The binder covered a largely helical surface of a cyanobacterial NifU-family FeS assembly protein of the SUF system. This surface took in the target's N-terminus and the helix after it, a cysteine and its hydrophobic neighbours midway along the chain, and a stretch of loop and helix nearer the C-terminus.

Target sequence: MNRQQQLILDHYKQPHHRGRTALVHRSHQGRTPYCGDIINLTIQLNASEEIIEDLQFEGNGCVICLASADLMAEAVRGKRVHEALQMVEQFRQMMQGQGKFPDYPQELAKLNSLQTITHPLRIKCANLAWYTLKAALSQPLADR

The starting minibinder, 63 residues long: SEDETDEEVVRRLFLAFLQDDDDALVRMLRRLRSRARLERVLRLAREFGFDARAIYEAGEARR

Co-folded model of the target and the binder:
């Protein structure tokens, strides 16, 4: 098993971002209609709502779905909301064979491990967390 | 091989799963010599995050 495949397995078995954020400013549930994967995402923003201070996920799914969620959370934590949305599009393009993330810093480089997944059904597993993030960040704030 | 642990077998199945090579996965499971070992390997694959049983049963149905 090569480094990229082991990295996927490690983020499935030992996720760092599974749970709920202490404060929830945005949340969304993503699901696939055909394979039963479910991701519940919670996001904590800074006071100006420009920076993702923390994000956590819960859910059930295959190794690809849950590892992608953990890798995503690690990569977008601390980013500006607009940068995270750009990363969603960048990830979508990478999974279609178009481009890759930089080899530094490590949290971006680790996303490239998901390039090993090329079958369309498996690509849908990898994309679920990123679609869920886009939906969560595109929602207006809930009643304050 | 007969010298592999159940986990070593499951790691090879995981490789096939990531490559979406269901035929290889089914072939590896067919080579397990006992029903007890097959069942252990299928359970352990679930712990690794993939449903090897579903893939195996689909492959057997196409025979």
């Amino acid at each position: 098993m090569n480094r990229q495949q082991q990295l996927i397995l490690d983020h499935y078995k030992q996720p760092h971002h599974r749970g709920r954020t202490a404060l929830v400013h945005r949340s969304h549930q993503g699901r696939t209609p055909y394979c039963g994967d479910i991701i519940n995402l919670t996001i904590q923003l800074n006071a100006s709502e420009e920076i993702i201070e923390d994000l956590q996920f819960e859910g059930n799914g295959c190794v690809i779905c849950l590892a992608s969620a953990d890798l995503m959370a690690e990569a977008v934590r601390g980013k500006r909301v607009h940068e995270a949305l750009q990363m969603v599009e960048q990830f979508r393009q990478m999974m279609q064979g178009q481009g890759k993330f930089p080899d530094y810093p490590q949290e971006l480089a680790k996303l490239n491990s998901l390039q090993t997944i090329t079958h369309p059904l498996r690509i849908k597993c990898a994309n679920l967390a990123w679609y869920t993030l886009k939906a969560a960040l595109s929602q207006p704030l809930a009643d304050r | 091989s007969e010298d592999e642990t159940d986990e070593e077998v499951v790691r090879r199945l995981f490789l096939a799963f990531l490559q979406d090579d269901d035929d290889a996965l089914v072939r590896m499971l067919r080579r397990l010599r006992s029903r007890a070992r097959l069942e252990r390997v299928l359970r352990l694959a679930r712990e690794f995050g993939f449903d090897a049983r579903a893939i195996y049963e689909a492959g057997e149905a196409r025979r």

All structures and binding outcomes here were computed, and none was measured. Each candidate made one edit to the best design so far, called the reference, and was compared with it.

## Candidate 1: F14S

F14S made the design less likely to bind, by the model. It replaced a large aromatic side chain in the binder's first helix with a small polar one. Neither version could be placed reliably on the target, so lost hydrophobic surface or a less stable helix were only possible explanations.

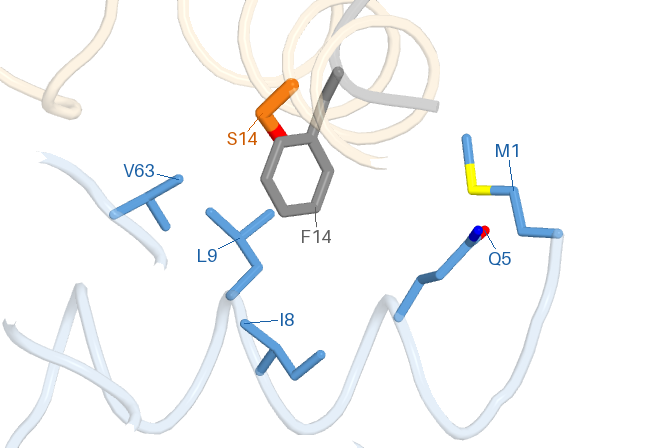
F14S with target Met1, Gln5, Ile8, Leu9 and Val63, showing the old side chain in gray, the new one in orange and target residues in blue. Each close-up shows one of several predicted models, with close polar atoms joined by dashes; the discussion ignores those that don't recur across predictions.

## Candidate 2: E47D

E47D left predicted affinity about the same. The edit shortened an acidic side chain in the binder's third helix while keeping its charge. The binding geometry remained uncertain, and the starting design stayed the reference.

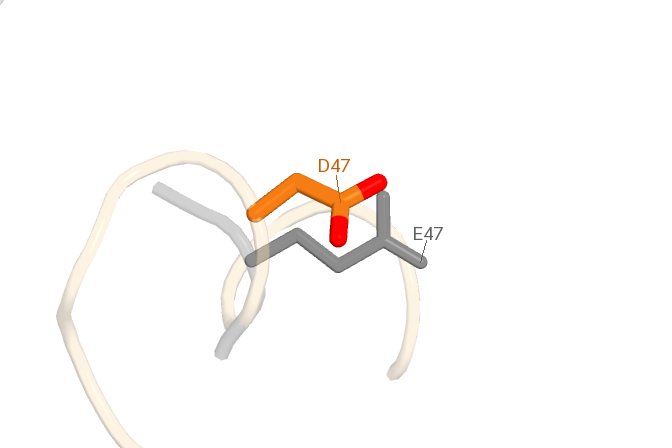
E47D, with no target residue near enough to be drawn.

## Candidate 3: F17L

F17L was expected to reduce affinity. Leucine kept this first-helix position hydrophobic but gave up the broad, flat ring. With no trustworthy arrangement for either complex, contacts could not explain the difference.

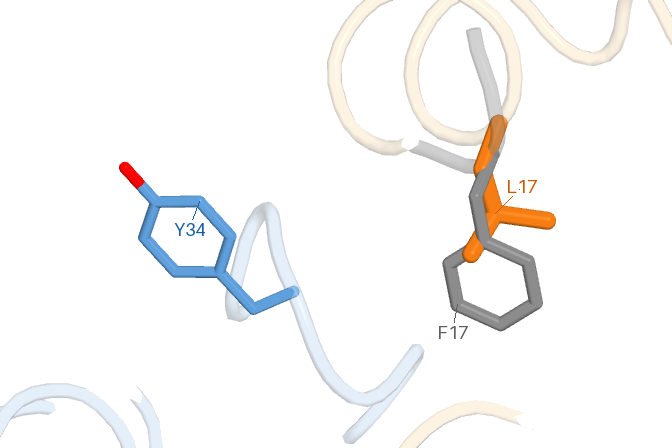
F17L with target Tyr34, the old binder superimposed on the new pose.

## Candidate 4: L15P

With L15P, the design was far more likely to bind, by the model. The binder now took a well-defined position, with Pro15 in its first helix resting against target Met1 and Gln5.

Proline is usually risky in a helix because it lacks an amide hydrogen and restricts the backbone. Here its compact ring, or a local bend, may have let the helix fit against the target's N-terminus. This candidate became the reference.

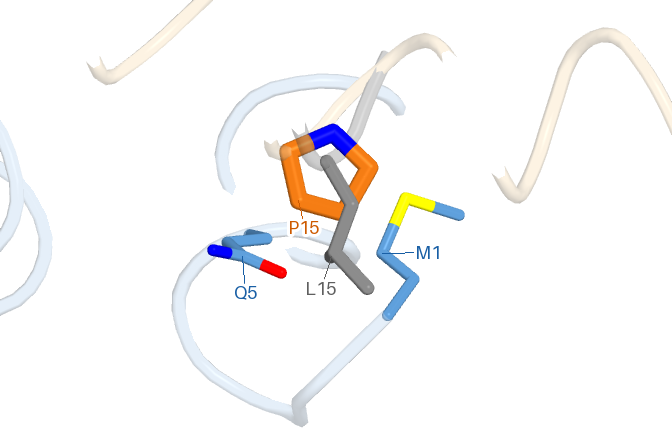
L15P with target Met1 and Gln5.

## Candidate 5: G49W

A large loss of affinity was predicted for G49W. In the reference, Gly49 sat in the loop after the binder's third helix, its backbone hydrogen-bonded to the backbone of target Val63. With tryptophan, the model no longer settled on a binding mode. Such a bond brings two main chains close together, which probably left no room for an indole ring.

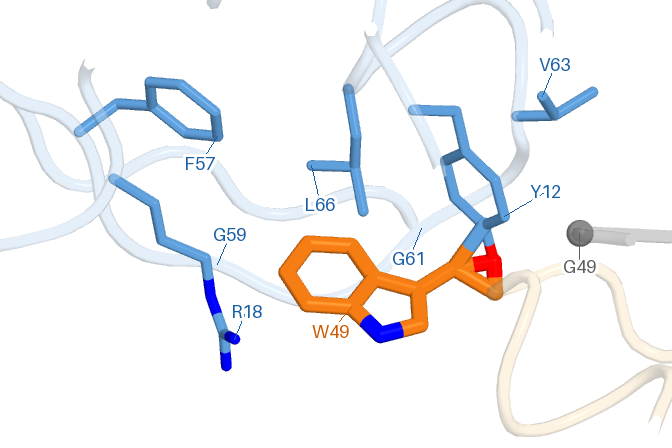
G49W with surrounding target residues, including Tyr12, Phe57, Val63 and Leu66.

## Candidate 6: F48Y

F48Y made no appreciable difference to expected affinity. Phe48, in the binder's third helix, lay against target Leu9 and Lys13, and tyrosine did likewise. Either ring could cover leucine and the hydrocarbon part of lysine, and the added hydroxyl apparently offered little. Phenylalanine was retained.

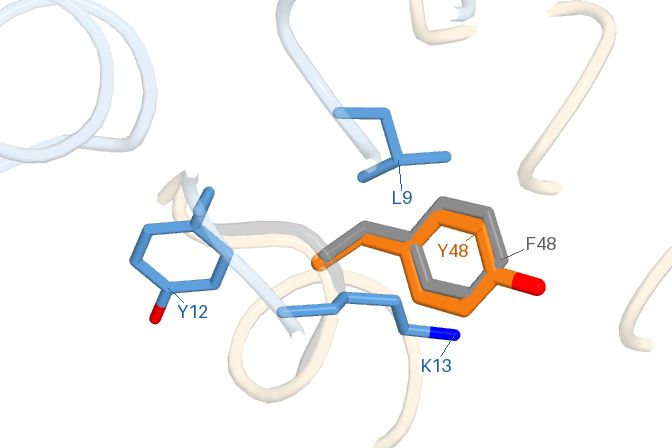
F48Y with target Leu9, Tyr12 and Lys13.

## Candidate 7: F14L

F14L was expected to enhance affinity. Binder Phe14 had contacted target Met1, Gln5, Leu9 and Val63, whereas leucine kept only Met1 and Leu9, so the contacts alone did not explain the gain. A smaller hydrophobic group may have fitted more comfortably, while serine, tried on the starting design, may have been too small and polar. The new reference carried F14L + L15P.

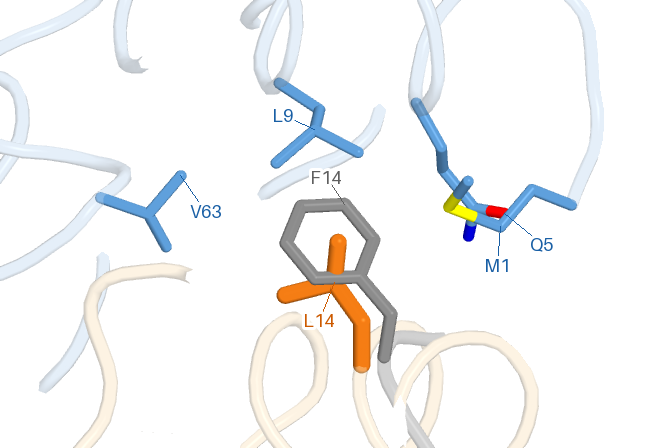
F14L with target Met1, Gln5, Leu9 and Val63.

## Candidate 8: G49V

The model judged G49V far less likely to bind. The reference's main-chain hydrogen bond between binder Gly49 and target Val63 gave way to a complex with no dependable geometry. Valine is much smaller than tryptophan, suggesting that even moderate bulk was too much, or that the loop needed backbone angles most accessible to glycine.

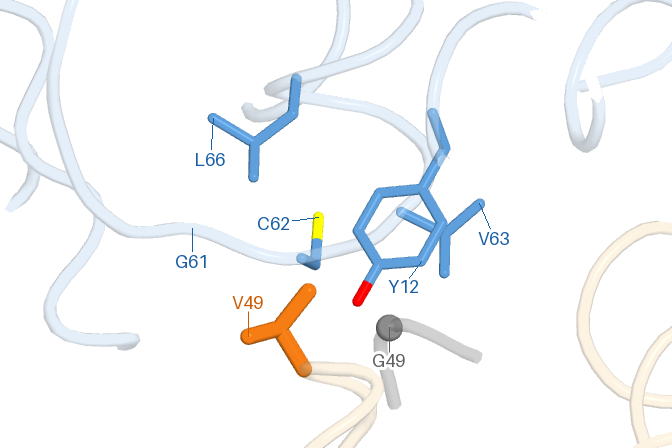
G49V with target Tyr12, Gly61, Cys62, Val63 and Leu66.

## Candidate 9: P15F

P15F sharply reduced predicted affinity. Where proline had nestled against target Met1 and Gln5, phenylalanine only grazed Gln5. Binder Phe48 gained contact with target Lys13, but that did not compensate. Both leucine and phenylalanine had now fared far worse than proline, pointing to a need for its compact shape or backbone constraint over hydrophobic bulk.

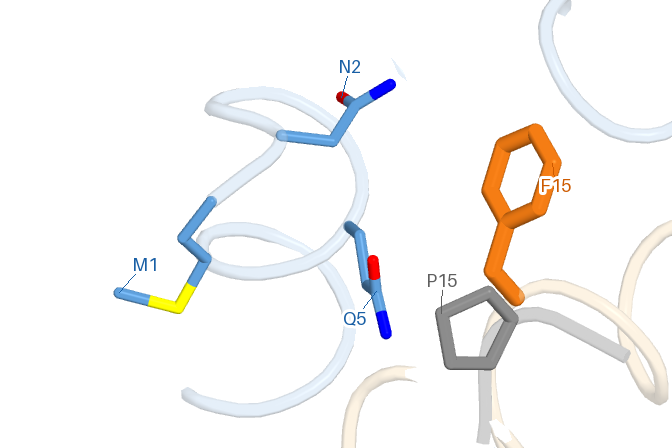
P15F with target Met1, Asn2 and Gln5.

## Candidate 10: L18E

L18E left the design much less likely to bind, by the model. Leu18, in the binder's first helix, had fitted against target Gln5, Ile64 and Ile117, and the glutamate version could not be positioned with confidence. Burying a carboxylate beside isoleucines would strip away its water without supplying a countercharge, a plausible reason for the loss.

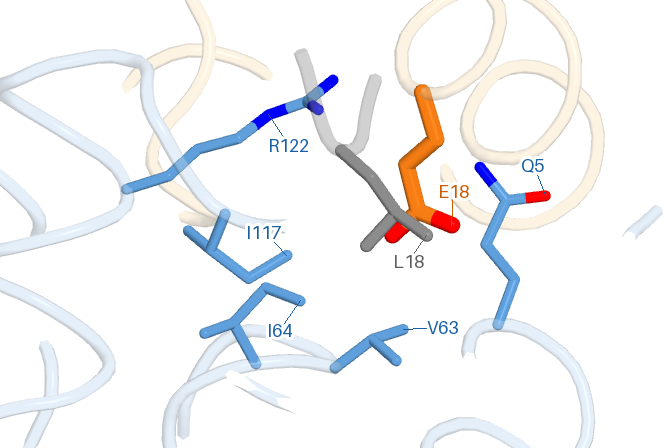
L18E with target Gln5, Val63, Ile64, Ile117 and Arg122.

## Candidate 11: G49Y

G49Y was expected to reduce affinity greatly. Glycine had bonded to the main chain of target Val63, while tyrosine left the binder's placement unresolved. The ring tolerated next door at binder position 48 seemed incompatible with this loop's close approach to the target.

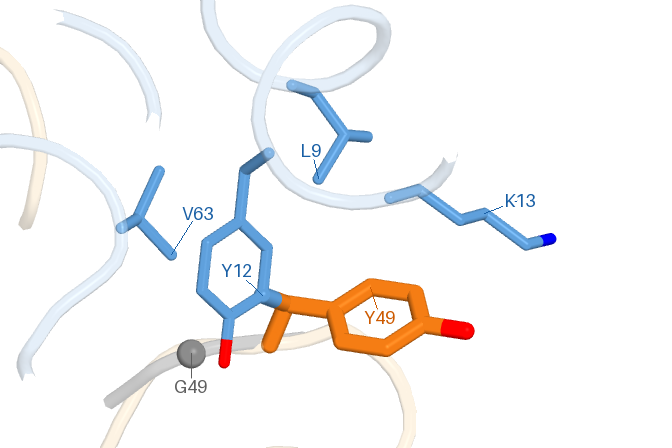
G49Y with target Leu9, Tyr12, Lys13 and Val63.

## Candidate 12: E47V

Binding became less likely with E47V, according to the model. Binder Glu47 had only brushed target Tyr12 and Lys13, and valine kept just the faint Tyr12 contact. Elsewhere, binder Asp20 lost its contact with target Leu121.

Since aspartate had been neutral in the starting design, a negative charge near target Lys13, or simply a polar residue at the interface edge, may have helped. No salt bridge was seen here to support the charge explanation.

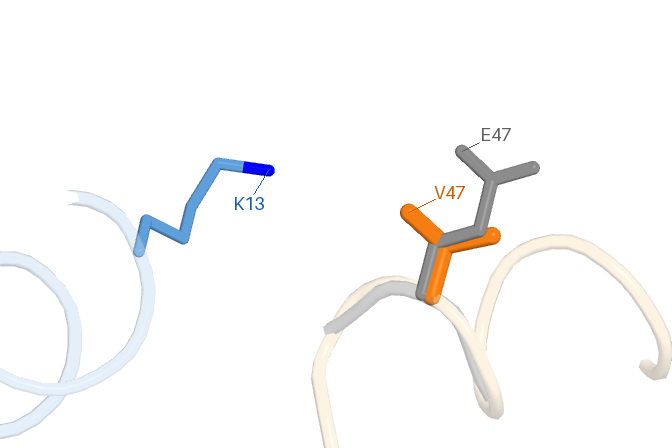
E47V with target Lys13.

## Candidate 13: D20G

D20G was expected to enhance affinity substantially. Asp20, in the loop after the binder's first helix, had looked useful: it lay against target His119, Leu121 and Arg122, with a hydrogen bond to His119 and a salt bridge to Arg122. Glycine made only glancing contact with His119 and Arg122, and binder Gln19 lost a hydrogen bond to target Thr118.

In exchange, Asp22 in the binder's second helix took over the salt bridge to target Arg122, and binder Phe48 gained contact with target Lys13. A more flexible loop may have allowed a better overall fit. The reference became F14L + L15P + D20G.

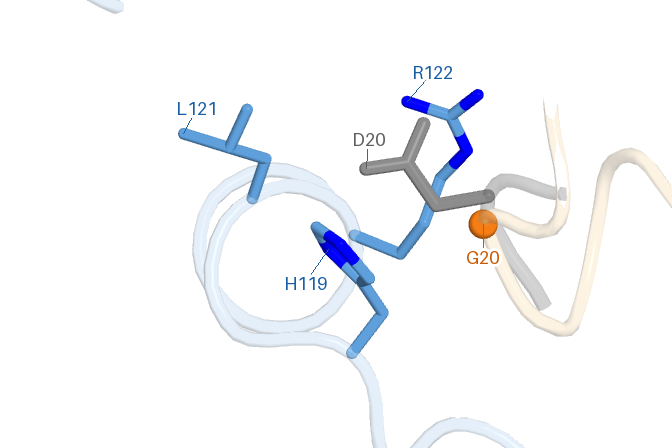
D20G with target His119, Leu121 and Arg122.

## Candidate 14: G49K

Predicted affinity fell steeply with G49K. In the updated reference, the backbone of binder Gly49 hydrogen-bonded to target Tyr12 as well as to the Val63 backbone. The lysine version had no reliable docking arrangement. A flexible, charged side chain thus shared the fate of aromatic and branched ones, consistent with a limit on space or backbone shape.

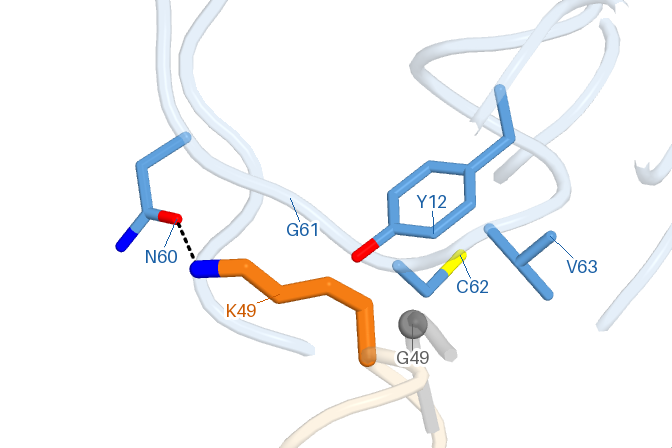
G49K with target Tyr12, Asn60, Gly61, Cys62 and Val63.

## Candidate 15: F48Y

On this reference, F48Y was about as likely to bind as its parent, by the model. Both rings again rested on target Leu9 and Lys13. The intervening edits at binder positions 14 and 20 had created no evident use for the hydroxyl, and Phe48 stayed.

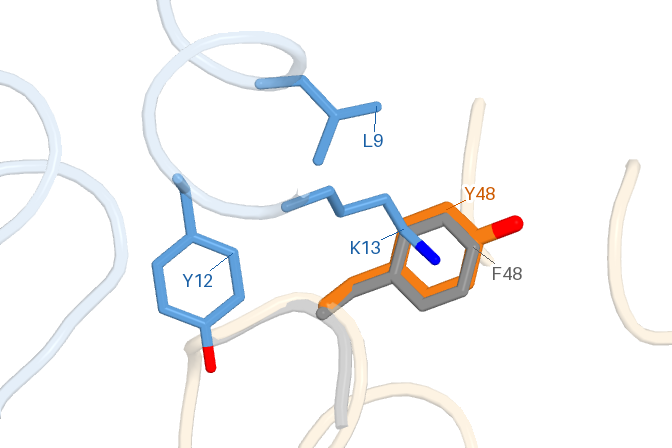
F48Y beside target Leu9, Tyr12 and Lys13.

## Candidate 16: G49V

G49V, now tried with Gly20 in the binder, was again expected to reduce affinity severely. In place of glycine's backbone bonds to target Tyr12 and Val63, the model gave only an uncertain complex. Added freedom in the binder's other loop evidently did not relieve the constraint on this one.

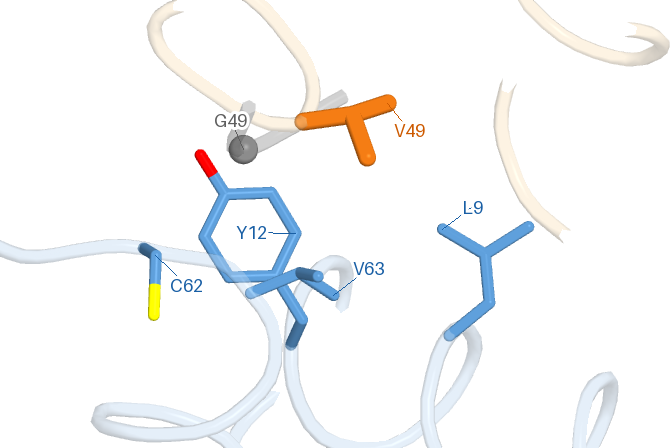
G49V beside target Leu9, Tyr12, Cys62 and Val63.

## Candidate 17: F48R

The model rated F48R much less likely to bind. Arginine still reached target Leu9 and Lys13, but it put a positive charge close to that lysine. Binder Arg11 also lost contact with target Met1, and binder Phe17 with target Cys62, although binder Gln19 regained its hydrogen bond to target Thr118. Charge repulsion and loss of the aromatic ring could explain why arginine fared so differently from tyrosine.

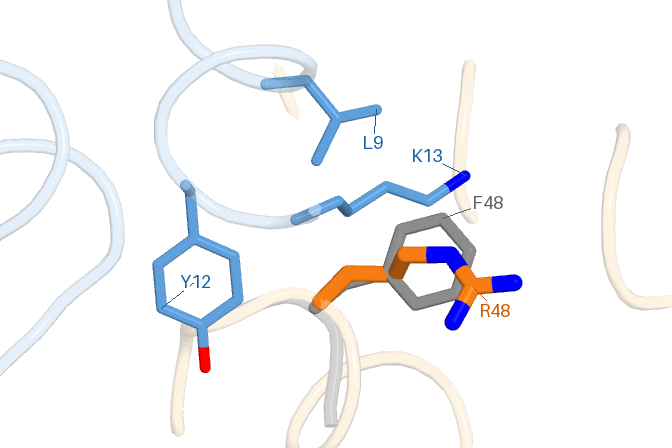
F48R with target Leu9, Tyr12 and Lys13.

## Candidate 18: G49I

G49I brought a large drop in expected affinity. Binder Gly49 had hydrogen-bonded to target Tyr12 and Val63, whereas isoleucine yielded no convincing binding mode. Like valine, isoleucine branches right beside the backbone, so it probably crowded the target or distorted the loop.

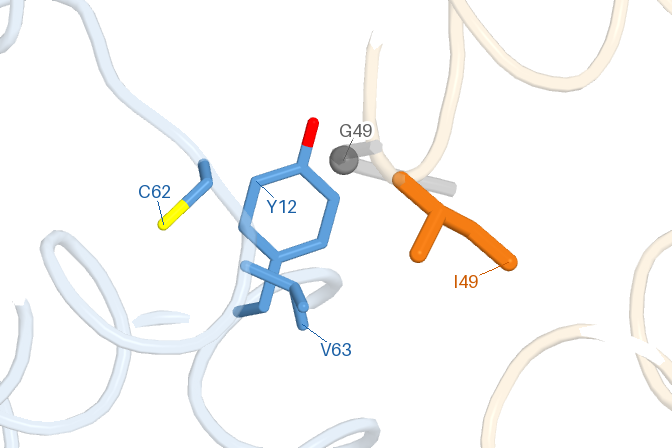
G49I with target Tyr12, Cys62 and Val63.

## Candidate 19: G20T

G20T was predicted to reduce affinity. Threonine made fuller contact with target His119 than glycine had, but binder Phe17 lost both its contact with target Cys62 and its backbone hydrogen bond to target Arg122. As with aspartate, a side chain here seemed to gain local contact at the expense of the fit elsewhere. Glycine was kept.

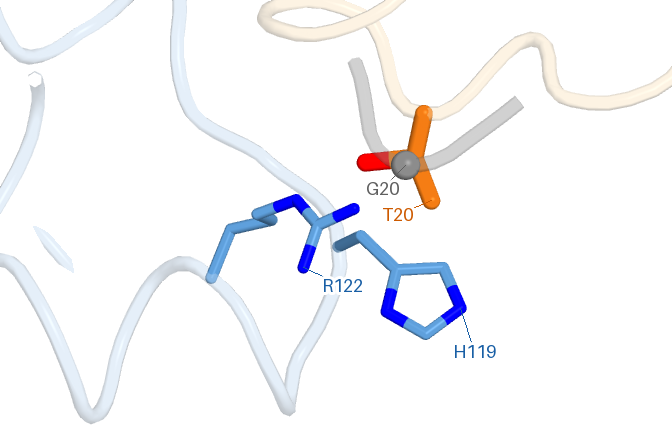
G20T with target His119 and Arg122.

## The resulting design

The best design overall carried F14L + L15P + D20G. By the model, it was far more likely to bind than the start, and its interface was confidently predicted.

Its sequence: SEDETDEEVVRRLLPAFLQGDDDALVRMLRRLRSRARLERVLRLAREFGFDARAIYEAGEARR

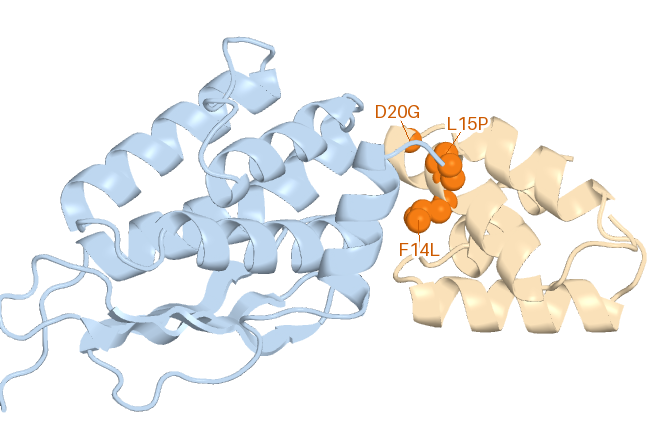
The whole final complex, with the target in pale blue, the binder in pale orange and side chains that differ from the start as orange spheres.

The predictions favored a mostly hydrophobic face on the binder's first helix. That meant a medium-sized Leu14 against target Met1 and Leu9, a compact Pro15 against target Met1 and Gln5, and a nonpolar Leu18 against target Gln5, Ile64 and Ile117. Binder Phe17 covered target Cys62, Val63, Ile64 and Arg122, though its advantage over leucine was tested only in the poorly defined starting complex.

Polar contacts bordered this face. Binder Arg11 hydrogen-bonded to target Gln6, binder Gln19 bonded to the backbone of target Thr116, and binder Asp22 paired with target Arg122. None of these was edited, so their individual importance remained unknown.

Elsewhere on the binder, the predictions favored an acidic residue at position 47, phenylalanine or tyrosine at 48, and glycine at both 20 and 49, the latter bonding through its backbone to target Tyr12 and Val63. They disfavored serine at 14, bulky hydrophobic groups at 15, a negative charge at 18, aspartate or threonine at 20, valine at 47, a positive charge at 48, and every replacement tried for Gly49.